Client: The target is a TusA-related sulfurtransferase from Rhodospirillales.
Target sequence: MNHDKPDQSQADYFLDITSDVCPMTYVRTRLLLEQMIPGQIAEIRLMGAEPLANVPIAVHDAGHEVLDLAPEPDSGADGPHRLTVRRGNSA
Starting nanobody: EVQLVESGGGLVQPGGSLRLSCTASGMNSRIVTTGWYRQAPGNQRELAATITGAGVPAYADSVKGRFTISRDKNTVYLQMNSLKPEDTAVYYCHLLGTNSSGKFTLYWGQGTQVTVSS

Consultant: All structures and outcomes here are computed, and none has been checked by experiment.

Client: Numbering each chain sequentially, should swapping the binder's Ala54 to Ser weaken binding?

Consultant: Yes, it is predicted to bind far worse. This CDR2 residue trades target Ala77 for Pro71, while binder Arg30 loses its hydrogen bond to the target's Leu69 backbone and binder Thr52 leaves target Ala49. The starting design remains the parent.

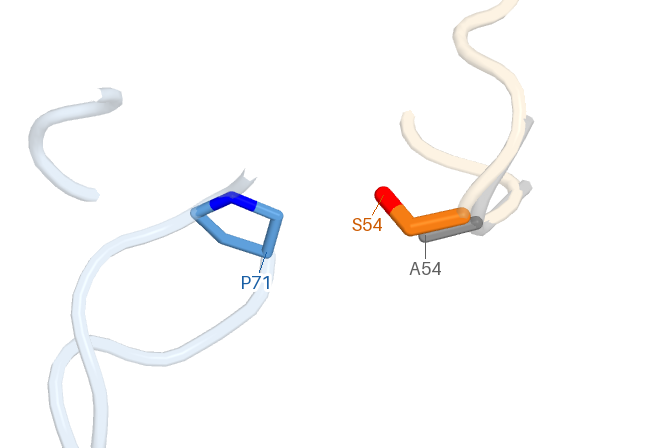
Ala54 to Ser near target Pro71, with the old binder laid onto the new pose; old side chains are gray, new ones orange and target residues blue. The close-ups each come from a single predicted structure, whose polar contacts are dashed; the text goes by what most predictions agree on, which may be fewer bonds.

Client: Give a verdict on Thr98 to Val: tighter, looser or the same?

Consultant: Much looser, by prediction, with no reliable pose. This CDR3 threonine has no stable target contact, so the contacts don't explain it.

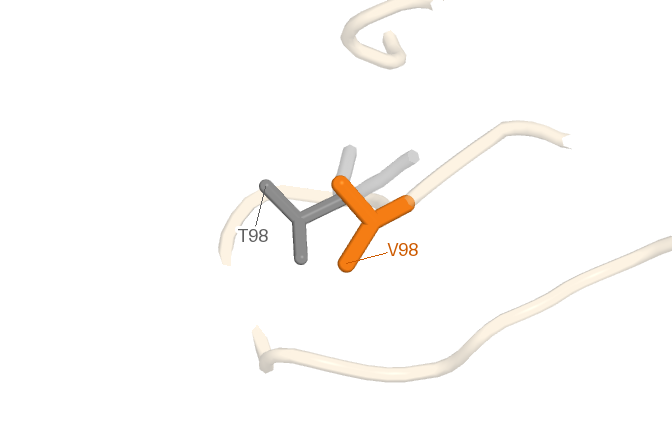
Thr98 to Val, with no target residue close enough to draw.

Client: Could Thr33 to Val, Thr52 to Tyr and Leu96 to Met together boost binding?

Consultant: No, they are expected to reduce it. In CDR2, Tyr52 leaves target Ala49 for Leu52, Leu69 and a hydrogen bond to His81. In CDR1, Val33 keeps target Ala53 but loses Leu52, while Met96 in CDR3 still meets target Pro56. Binder Arg30's backbone bond to the target also goes. No single swap can be blamed.

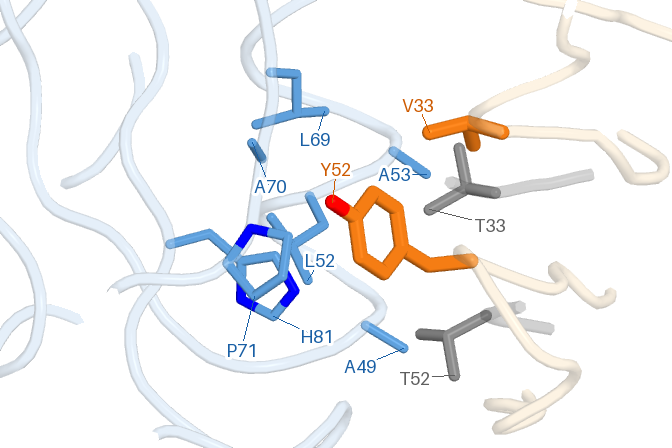
Thr52 to Tyr and Thr33 to Val, with target Ala49, Leu52, Ala53, Leu69 and His81.

Client: Should a Val32 to Arg candidate bind worse than the parent?

Consultant: Yes, far worse in the prediction, with no dependable pose. This CDR1 valine rests against target Leu69, a nonpolar contact that probably suits a long, charged side chain poorly.

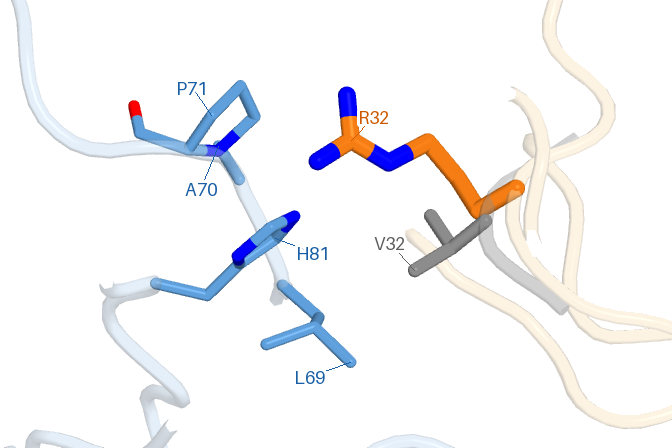
Val32 to Arg laid onto the parent's pose, near target Leu69, Pro71 and His81.

Client: What is your verdict on Thr33 to Ile?

Consultant: Looser, as modelled. Isoleucine keeps threonine's contacts with target Leu52 and Ala53, but binder Thr50 and Thr52 both lose target Ala49, and Arg30 loses its bond to the target backbone. The extra bulk may nudge its neighbours away.

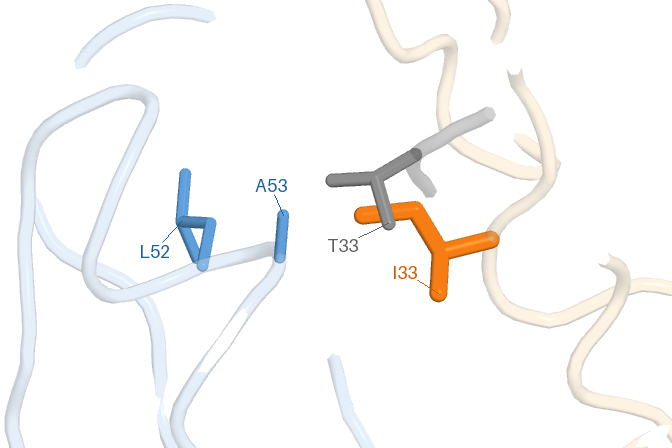
Thr33 to Ile beside target Leu52 and Ala53.

Client: Could Val56 to Tyr strengthen binding?

Consultant: No, the prediction is weaker binding. This CDR2 valine only grazes target Ala49 and Asp78, and tyrosine merely brushes Ala77. The ring finds little to hold, and binder Arg30 loses its salt bridge to target Asp68.

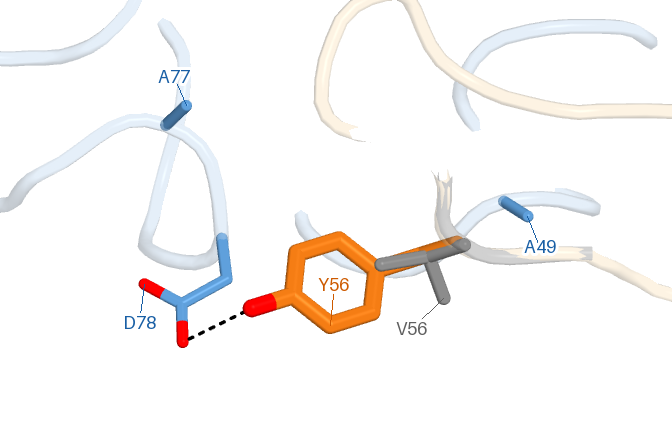
Val56 to Tyr near target Ala49, Ala77 and Asp78.

Client: Would Asn28 to Ile, Thr33 to Tyr and Leu106 to Tyr make a worse binder?

Consultant: Yes, a far worse one is predicted, without a trustworthy pose. In the parent, Asn28 in CDR1 has no lasting contact, Thr33 meets target Leu52 and Ala53, and Leu106 in CDR3 lies against target Ile57 and His60. The rings may crowd that helix, but their effects can't be separated.

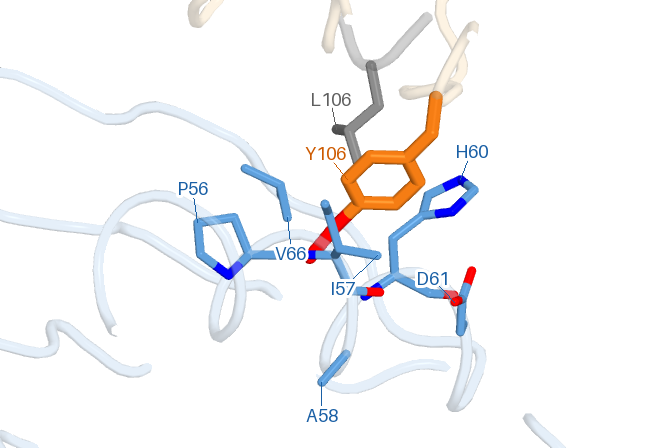
Leu106 to Tyr, with target Pro56, Ile57, His60 and Asp61.

Client: Tighter, looser or the same for Val32 to Phe?

Consultant: Much looser by computation, and no convincing pose emerges. Phenylalanine is nonpolar yet fares like arginine, which suggests that space beside target Leu69 is limited.

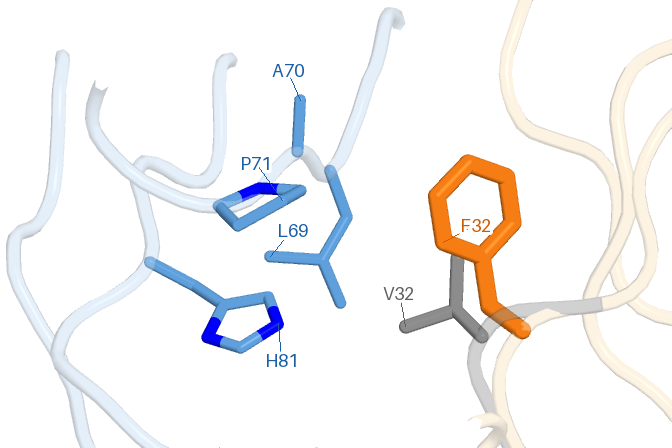
Val32 to Phe laid onto the parent's pose, near target Leu69, Pro71 and His81.

Client: Could Thr50 to Ser improve binding?

Consultant: No, it is predicted to reduce it. This CDR2 threonine sits against target Ala49 and Ala53, whereas serine only skims Ala53. Binder Thr33, Thr52 and Phe104 lose contacts too. Threonine's methyl group probably helps seat the binder on these alanines.

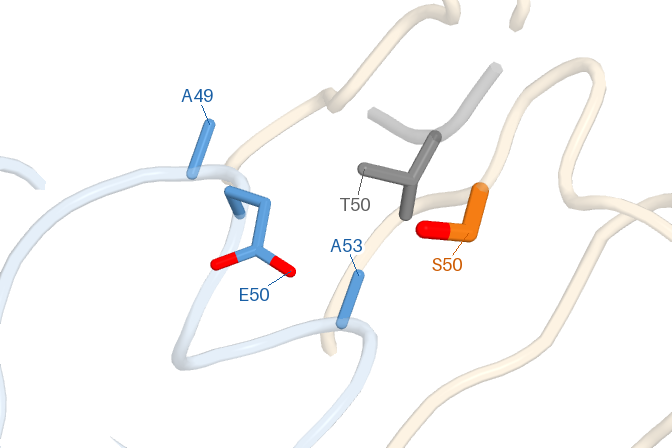
Thr50 to Ser near target Ala49, Glu50 and Ala53.

Client: Should Leu106 to Gln bind worse than the parent?

Consultant: Yes, worse in the model. Glutamine hydrogen-bonds to target His60 but gives up leucine's packing on Ile57 and His60. Binder Arg30 also loses its salt bridge, and Phe104 leaves target Leu67. The polar bond apparently doesn't repay the lost packing.

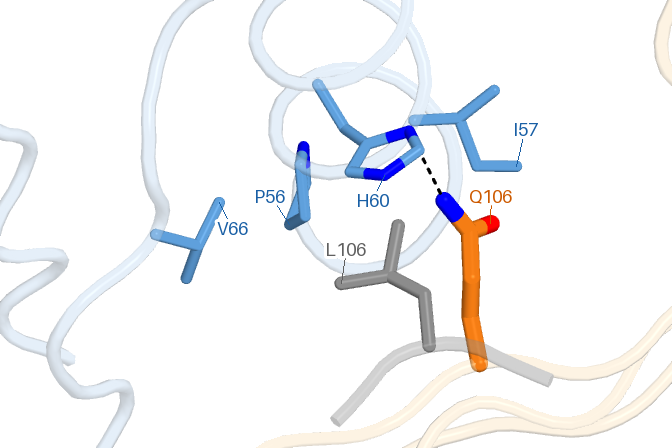
Leu106 to Gln beside target Ile57 and His60.

Client: Your verdict on Thr33 to Met, Thr50 to Asn and Phe104 to Lys?

Consultant: Predicted to be much looser, with no credible pose. The parent's threonines touch target Ala49, Leu52 and Ala53, and Phe104 in CDR3 lies along target Val66 to Leu69. Both patches change at once, so the cause is unclear.

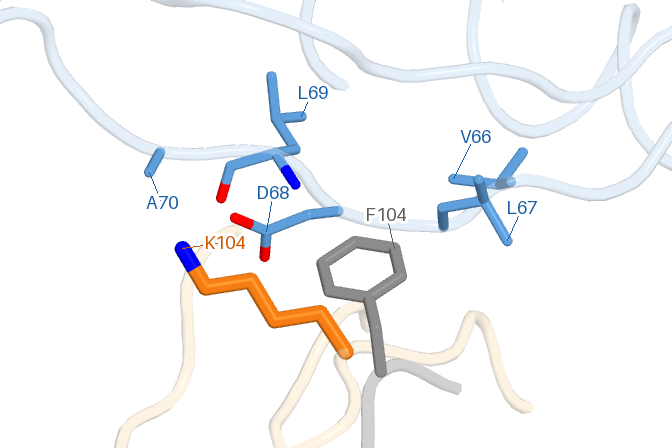
Phe104 to Lys laid onto the parent's pose, beside target Val66 to Ala70.

Client: Could Arg30 to Ile, Thr50 to Val and Ala54 to Ser boost binding?

Consultant: Yes, they are predicted to, and this candidate becomes the parent. Ile30 in CDR1 gives up arginine's bonds to target Asp68 and Leu69. Val50 keeps target Ala49 but not Ala53, and Ser54 exchanges Ala77 for a hydrogen bond to target Asp78. Binder Leu96 gains target Ile57, while Phe104 leaves Leu67 and Asp68. No swap earns individual credit, but Ser54 did badly alone, so context seems to matter.

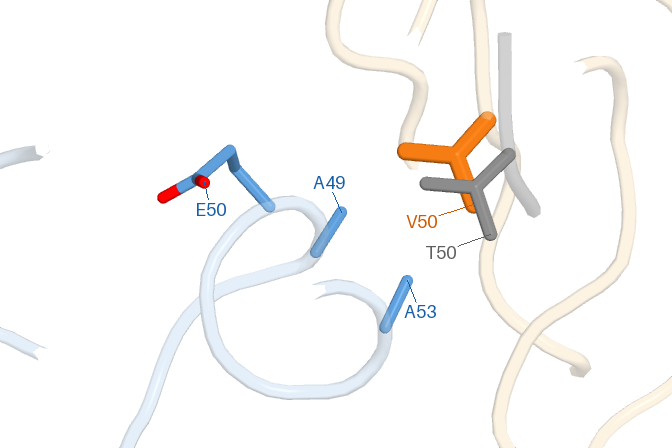
Thr50 to Val near target Ala49, Glu50 and Ala53.

Client: Should Val32 to Ile, Ala58 to Arg and Leu96 to Phe bind worse than this parent?

Consultant: Yes, far worse by prediction, and the pose is uncertain. In the parent, Val32 touches target Leu52 and Leu69, Ala58 in CDR2 touches Ala49 and Glu50, and Leu96 touches Pro56 and Ile57. Each swap enlarges a contacting side chain, so crowding is plausible.

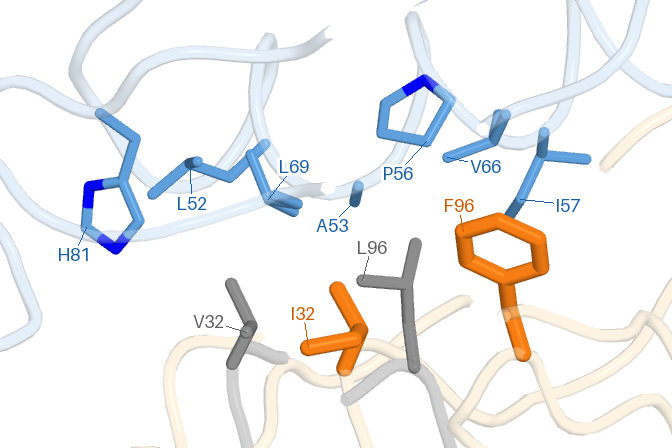
Leu96 to Phe and Val32 to Ile, with target Leu52, Pro56, Ile57 and Leu69.

Client: And the verdict on Thr98 to Val in this parent?

Consultant: Much looser again, as computed. Threonine's slight touch on target Leu69 disappears. Binder Phe104 regains target Asp68, but Leu96 loses Ile57 and framework Tyr37 loses its bond to the Asn54 backbone. Given both results, the hydroxyl may help shape CDR3.

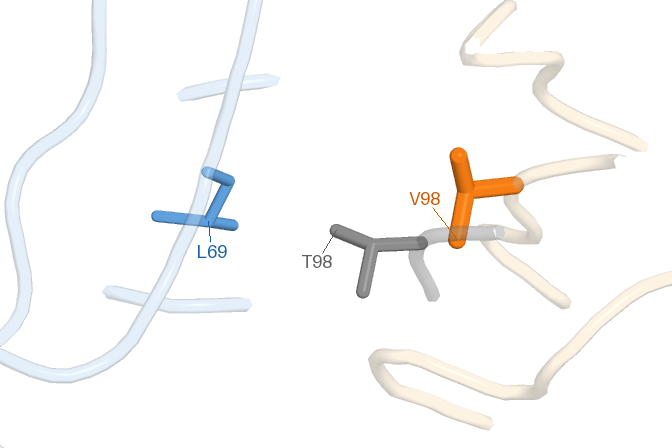
Thr98 to Val near target Leu69.

Client: Could Thr33 to Asn, Leu96 to Trp and Leu106 to Tyr tighten binding?

Consultant: No, a large loss is expected, and the pose shifts. Asn33 leaves target Leu52 and Ala53, hardly reaching Leu69. Trp96 trades target Pro56 for Ala53, and Tyr106 trades His60 for a hydrogen bond to Asp61. Both keep Ile57, but binder Tyr37 loses it, along with its Asn54 backbone bond. The larger rings may displace the binder.

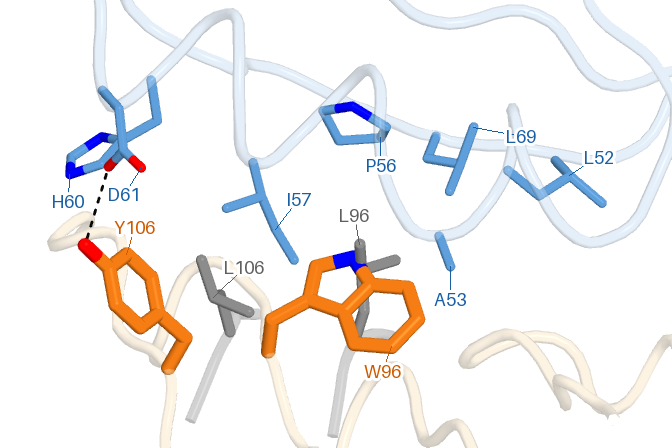
Leu96 to Trp and Leu106 to Tyr, with target Ala53, Pro56, Ile57, His60 and Asp61.

Client: Should Phe104 to Ser bind worse than the parent?

Consultant: No, it is predicted to bind far better, and it becomes the parent. Phenylalanine lies against target Pro56, His60 and Val66. Serine keeps Val66, hydrogen-bonds to its backbone, and bonds to His60 and Glu65 through both side chain and backbone. The pose shifts: binder Thr33 leaves the helix, while Val32 gains target Val66 and framework Leu47 gains Ala49 and Ala53. Removing the ring probably lets CDR3 reach the strand's polar edge.

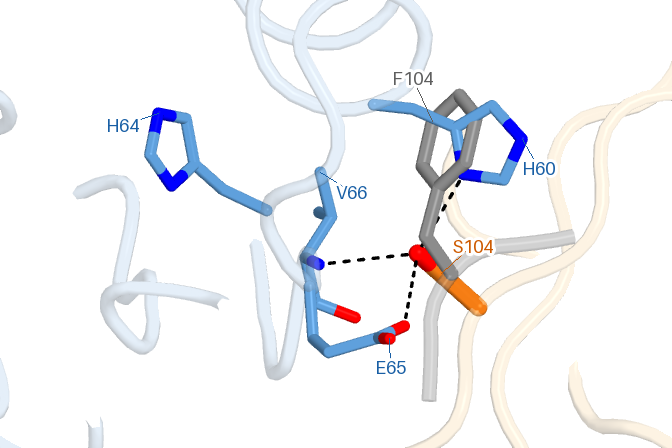
Phe104 to Ser beside target His60, Glu65 and Val66, with the old binder laid onto the new pose.

Client: Give a verdict on Tyr59 to Phe, Leu96 to Ser and Leu106 to Arg.

Consultant: Much looser in the prediction, with a different pose. Ser96 leaves target Pro56, His60 and Val66 for Ala70 and the Leu69 backbone. Arg106 leaves Ile57 and His60 for Ala70 and a salt bridge to Asp68. Position 59 in CDR2 stays marginal. Losing both leucines may release CDR3 from the helix.

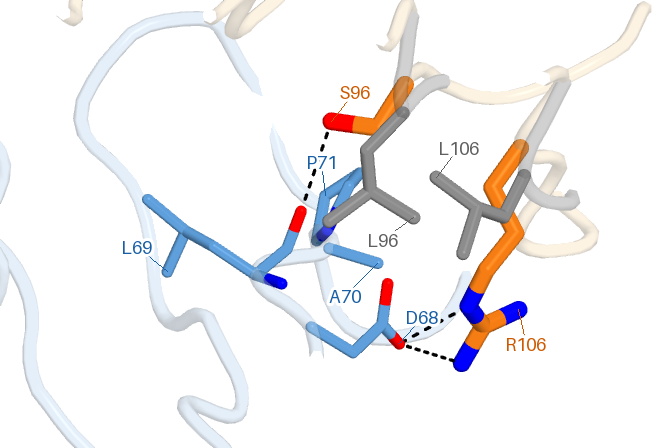
Leu96 to Ser and Leu106 to Arg near target Asp68, Leu69 and Ala70, with the old binder laid onto the new pose.

Client: Which design is best overall?

Consultant: The one carrying Arg30 to Ile, Thr50 to Val, Ala54 to Ser and Phe104 to Ser. It is predicted to bind far better than the start, with a confidently modelled interface.
Final sequence: EVQLVESGGGLVQPGGSLRLSCTASGMNSIIVTTGWYRQAPGNQRELAAVITGSGVPAYADSVKGRFTISRDKNTVYLQMNSLKPEDTAVYYCHLLGTNSSGKSTLYWGQGTQVTVSS

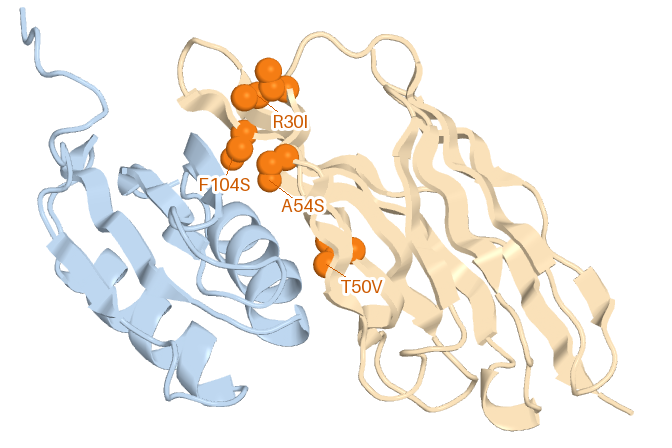
The final complex, with the target pale blue, the binder pale orange and the changed side chains as orange spheres.

Client: What does this target want from a binder?

Consultant: The predictions favor nonpolar packing along the target's helical stretch from Ala49 to His60. Binder Leu47, Val50, Thr52 and Ala58 cover its first part. Tyr37, His94, Leu106 and Trp108 gather around target Ile57, with Tyr37 also hydrogen-bonding to Asn54, and Leu96 spans target Pro56, His60 and Val66.

At the neighbouring strand, they favor a compact Val32 against target Val66 and Leu69, plus a polar CDR3. Small Ser104 bonds to target His60, Glu65 and Val66, Thr98 bonds to the Val66 backbone, Lys103 pairs with Glu65, and the backbone of Ser101 and Gly102 meets target Arg86.

They disfavor large side chains at binder position 32, extra bulk at 33 or 56, serine at 50, valine at 98 and glutamine at 106. Replacing Leu96 also fares poorly, though that evidence comes only from combined swaps.